The target is an ABM domain-containing protein from Actinomycetes: MTYAFTYDVPINTEIYARIRAGIGPERPTGLIAHLAYGIENGLRYVEVWQSKDDWEAFEHDRLHPVVHPMLQEMLGFVPPEPPRATLDIIDAWTADHSLTP

Our starting binder is a nanobody: QVQLQESGGGLVQAGGSLRLSCAASGSPISGFIVGWYRQAPGKLRELVAAIDPFGYTYYADSVKGRFTISRDNAKNTVYLQMNSLKAEDTAVYYCNAIRLPGGGLVNYWGQGTQVTVSS

The site is largely nonpolar. It takes in the target's Pro10 and Ile11, the helical Met74 and Leu75, and a proline-rich loop from Phe77 to Pro83, with Asn12 and Asn41 supplying polar groups. Every structure and outcome here is a model's prediction, untested by experiment.

Each design mutates the best binder so far, which we call the working design. Mutated residues always belong to the binder, and the partners they touch belong to the target.

## Design 1

We begin in CDR2 with Pro53Gln and Tyr56Ile. Pro53 rests against Pro10 and Asn41, and Tyr56 against Pro83. The pair likely makes a far looser binder than the starting sequence. No reliable pose emerges, so contacts cannot tell us why, though the loop may need proline's rigidity. We keep the original.

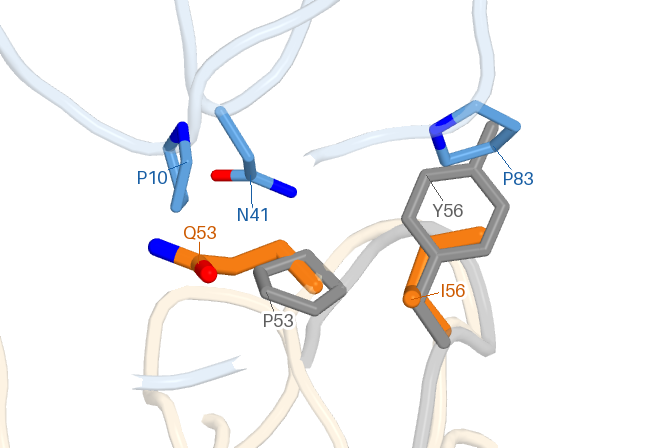
Pro53Gln and Tyr56Ile beside target Pro10, Asn41 and Pro83, with old side chains gray, new ones orange and target residues blue. Only one of the repeated predictions is pictured each time, with dashes for its possible hydrogen bonds; some don't hold up in repeat predictions, and the text doesn't count them.

## Design 2

Next come Ile33Leu, in CDR1, and Tyr58Pro, in CDR2. Ile33 bridges Pro10 and Leu75, while Tyr58 lies against Phe77 and Pro80. After these mutations, we predict a large loss in affinity, and we drop both. The binder's placement is uncertain; proline may distort the backbone, but leucine could share the blame.

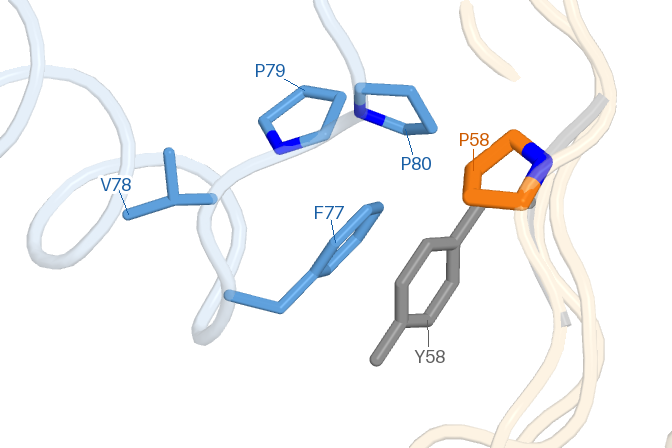
Tyr58Pro, overlaid on the earlier design's pose, near target Phe77 and Pro80.

## Design 3

Now take Ser30His and Leu100Tyr. Ser30, in CDR1, grazes Asn41; Leu100, in CDR3, contacts Ile11 and Met74. The predicted consequence is roughly preserved binding, so the working design stands. His30 skims Glu40 and Asn41, while Tyr100 meets Ile15 and Met74 and makes a backbone hydrogen bond to Asn12. Gains and losses may cancel.

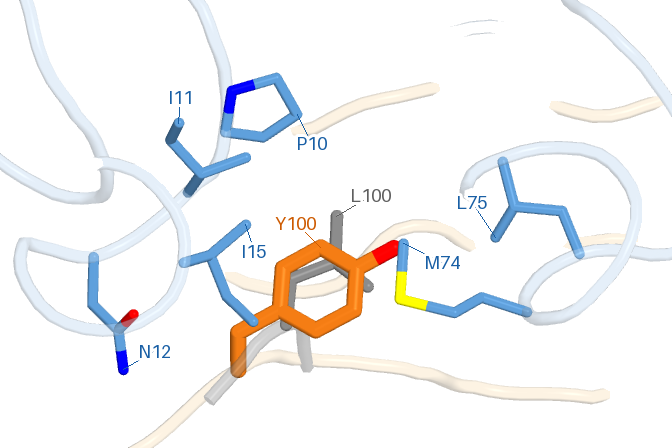
Leu100Tyr among target Ile11, Asn12, Ile15 and Met74.

## Design 4

Here we have Phe54Tyr and Gly102Lys. Phe54, in CDR2, covers Asp8, Val9, Pro10 and Ile39; Gly102, in CDR3, brushes Asn12. One would expect this variant to bind far more weakly than the working design, which stays. Without a dependable pose, we can only guess that the hydroxyl or the lysine fits poorly.

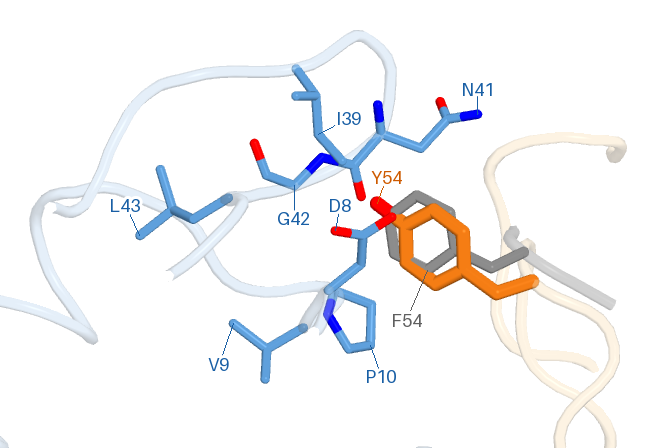
Phe54Tyr beside target Asp8, Val9, Pro10 and Ile39.

## Design 5

Pro53Asn replaces the proline against Pro10 and Asn41, and Gly102Asn the glycine near Asn12. Together they likely loosen binding greatly, and neither is kept. The modelled complex is unreliable, but proline and glycine have unusual backbone preferences, so either loop may lose its shape.

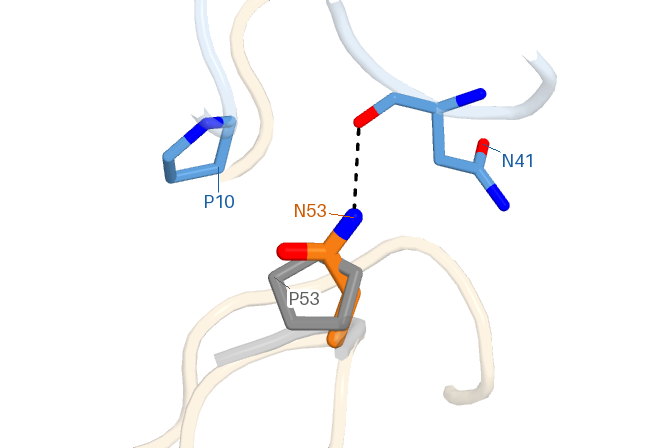
Pro53Asn next to target Pro10 and Asn41.

## Design 6

Consider Ile33Arg with Pro101Leu. Ile33 touches Pro10 and Leu75, and the backbone of Pro101, in CDR3, hydrogen-bonds to Asn12. After the change, predicted affinity falls steeply, so we discard it. There is no trustworthy pose, although burying arginine's charge against nonpolar residues is plausibly costly.

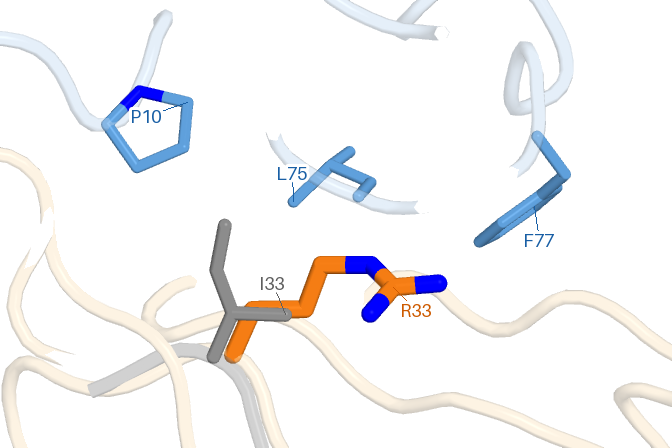
Ile33Arg near target Pro10, Leu75 and Phe77.

## Design 7

Asn107His changes a CDR3 residue with no consistent target contact. The computed consequence is strengthened binding, and this becomes the working design. His107 hydrogen-bonds to the backbone of Met74 and leans on Leu75, while the binder's Pro101 settles against Pro10 and Ile11. Histidine probably suits this spot because its ring offers both a hydrogen-bond donor and a flat packing face.

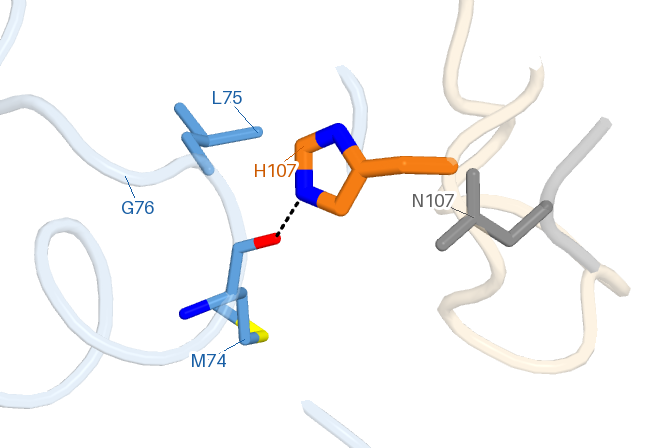
Asn107His beside target Met74, Leu75 and Gly76.

## Design 8

We turn to Ile33Pro and Tyr56Val. Ile33 sits by Pro10 and Leu75, and Tyr56 now touches Pro82 and Pro83. We would expect much weaker binding than the working design, so both are dropped. Pro33 makes no lasting contact, Val56 retains only Pro83, and the binder's Leu100 leaves Met74 and Leu75. Lost nonpolar packing seems to outweigh a new backbone hydrogen bond from binder Gly103 to Glu14.

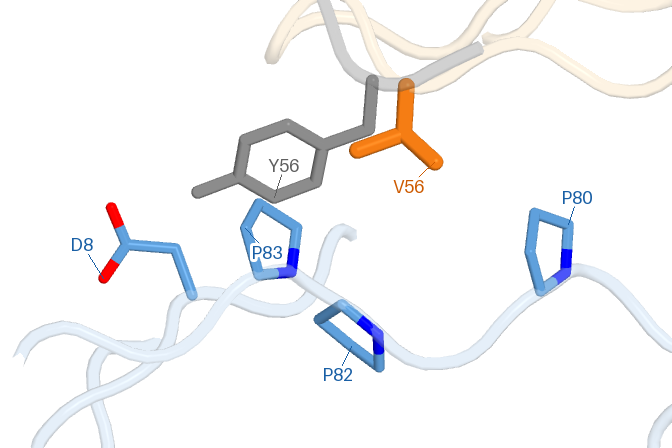
Tyr56Val near target Pro80, Pro82 and Pro83.

## Design 9

Ser30Gly and Asp52Phe alter residues that only brush Asn41 and Pro10, respectively. They likely make a looser binder, and we keep neither. Gly30 stays marginal. Phe52, in CDR2, reaches Phe77 and Pro79, but the binder's Ile33, Ala50 and Pro53 all lose packing, as though the ring displaces its neighbors.

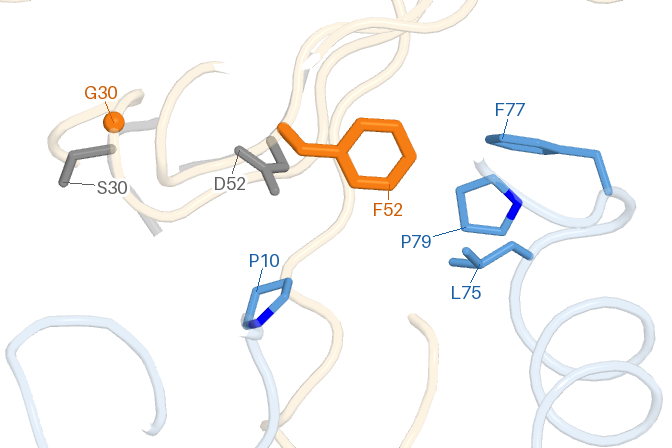
Asp52Phe and Ser30Gly with target Pro10, Phe77 and Pro79.

## Design 10

Next are Tyr58Met and Pro101Met. Tyr58 currently rests on Pro80, and Pro101 on Pro10 and Ile11. After these mutations, the binder shows a large predicted gain in affinity, and both carry forward. Met58 spans Phe77, Pro79 and Pro80. Met101 keeps proline's partners and adds Asn41, Gly42 and Asn12, the last with a backbone hydrogen bond. Flexible methionines may follow this uneven surface better than rings do.

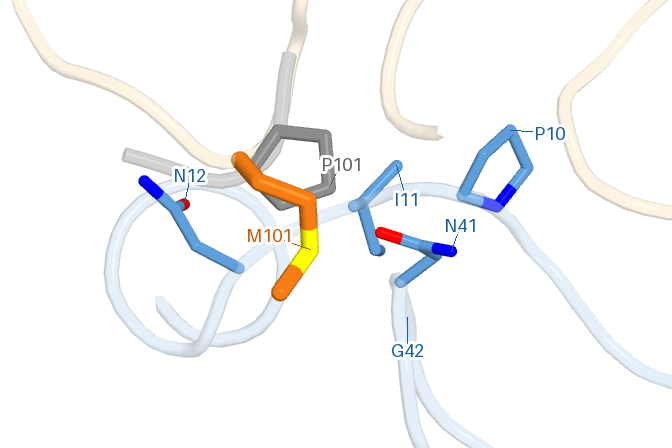
Pro101Met among target Pro10, Ile11, Asn12, Asn41 and Gly42.

## Design 11

Met101Pro restores proline where methionine touches Pro10 through Asn12, Asn41 and Gly42. The predicted consequence is weakened binding, so Met101 stays. Proline reaches only Pro10 and Ile11, without the hydrogen bond. Because this mutation comes alone, we can infer that Met101 itself contributes, probably through its longer reach.

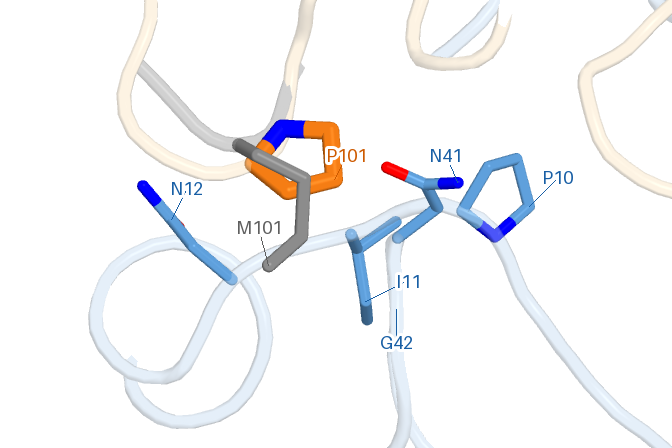
Met101Pro among target Pro10, Ile11, Asn12, Asn41 and Gly42.

## Design 12

Now Gly31Asp joins Leu105Phe. Gly31, in CDR1, grazes Asn41; Leu105, in CDR3, contacts Met74. One would expect this variant to bind far more weakly, and we set it aside. Asp31 remains peripheral and Phe105 adds Leu75. Despite some gains elsewhere, binder Ile33 loses Pro10, Ala50 loses Phe77 and Leu100 loses Met74, suggesting that the interface shifts.

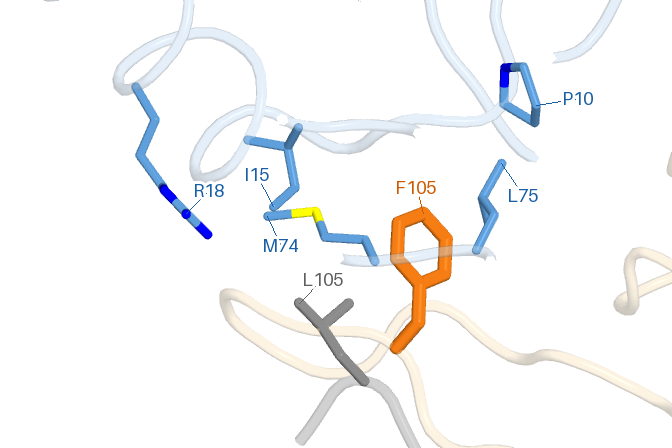
Leu105Phe near target Ile15, Met74 and Leu75.

## Design 13

Ile98Leu and Leu100Tyr both fall in CDR3. Ile98 skims Met74 and Leu75; Leu100 packs against those and Ile11, with a backbone hydrogen bond to Asn12. The pair likely makes a much looser binder, so the working design holds. Leu98 meets Leu75 and Tyr100 gains Ile15, but Tyr100 loses Leu75 and the hydrogen bond, and binder Met101 loses packing against Ile11 and Asn12. Since design 3 tolerates tyrosine, the cause may be Leu98 or the changed surroundings.

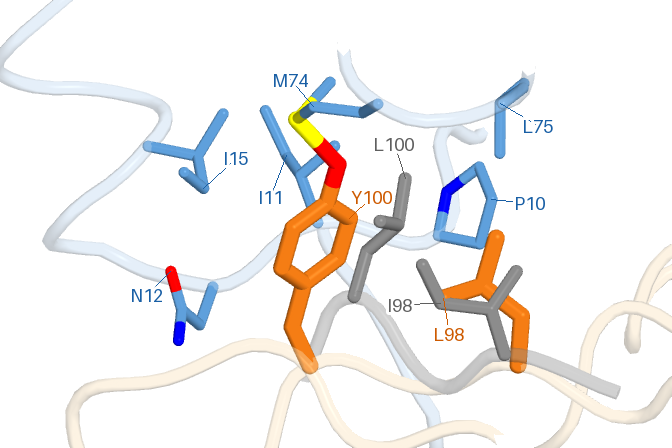
Ile98Leu and Leu100Tyr with target Ile11, Asn12, Met74 and Leu75.

## Design 14

Back in CDR2, we have Asp52Pro and Tyr56Gln. Asp52 lightly touches Pro10, and Tyr56 lies on Pro83. After both, we predict a large affinity loss and keep neither. No convincing pose is available to explain it, though proline may strain the loop.

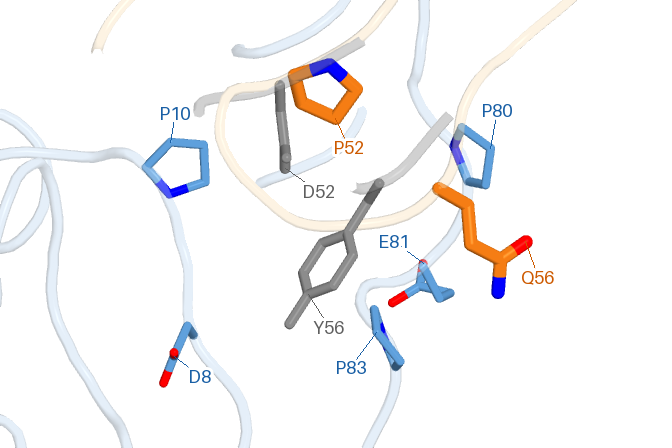
Asp52Pro and Tyr56Gln near target Pro10, Pro80 and Pro83.

## Design 15

Take Tyr56Val with Leu105Gln, where the old residues contact Pro83 and Met74, respectively. The modelled consequence is stronger binding, and both enter the working design. Val56 holds Pro83, Gln105 moves to Ile15, and binder Ile98 gains Leu75, although binder Met58 and Met101 lose some packing. CDR3 may sit more comfortably, but we cannot credit either mutation alone. Valine's presence here does point to Ile33Pro as the likelier problem in design 8.

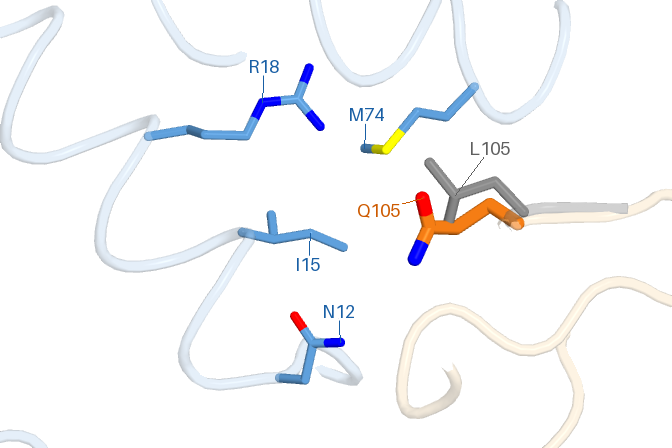
Leu105Gln beside target Asn12, Ile15, Arg18 and Met74.

## Design 16

Ser30Gln and Asp52Trp replace residues in glancing contact with Asn41 and Pro10, respectively. We would expect far weaker binding than the working design, which stands. Gln30 stays peripheral, while Trp52 covers Pro10, Phe77 and Pro79. Binder Pro53 loses Asn41, Met101 loses Ile11, and Leu100 loses its hydrogen bond. As with phenylalanine, bulk at position 52 may unseat other residues.

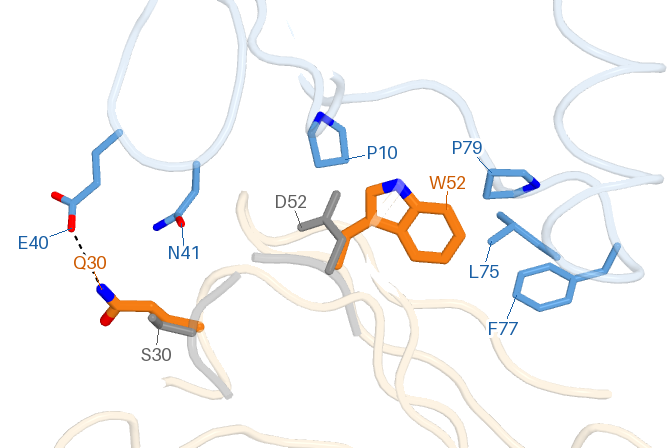
Asp52Trp and Ser30Gln with target Pro10, Asn41, Phe77 and Pro79.

## What this target wants

The best overall is design 15, predicted to bind far more tightly than the start. It carries Tyr56Val, Tyr58Met, Pro101Met, Leu105Gln and Asn107His: QVQLQESGGGLVQAGGSLRLSCAASGSPISGFIVGWYRQAPGKLRELVAAIDPFGVTMYADSVKGRFTISRDNAKNTVYLQMNSLKAEDTAVYYCNAIRLMGGGQVHYWGQGTQVTVSS

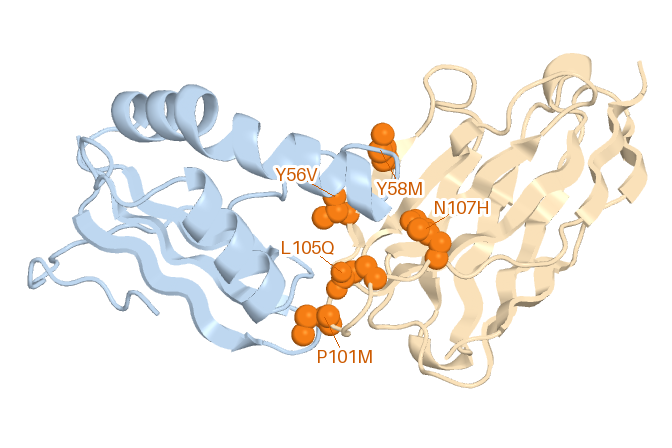
The final complex, with the target pale blue, the binder pale orange and side chains changed from the start as orange spheres.

The predictions favor a mostly nonpolar binder surface. Phe54 and Pro53 cover the target's Pro10 region; Leu47, Ala50 and a flexible Met58 meet its Phe77; and the aliphatic Ile33, Ile98 and Leu100 gather around its Leu75. A small valine suffices at binder position 56, and glutamine fits at 105.

The clearest individual evidence supports a long, flexible methionine at 101, reaching target Asn41 and Gly42, and a hydrogen-bonding histidine at 107, beside target Met74. Backbone hydrogen bonds to target Asn12 also appear worth preserving.

The warnings are less certain, because they come from paired mutations. The predictions disfavor large aromatics at binder position 52, new prolines at 33, 52 or 58, and replacing Ile33, Pro53, Phe54 or Gly102. They favor added contacts that leave the surrounding packing largely intact.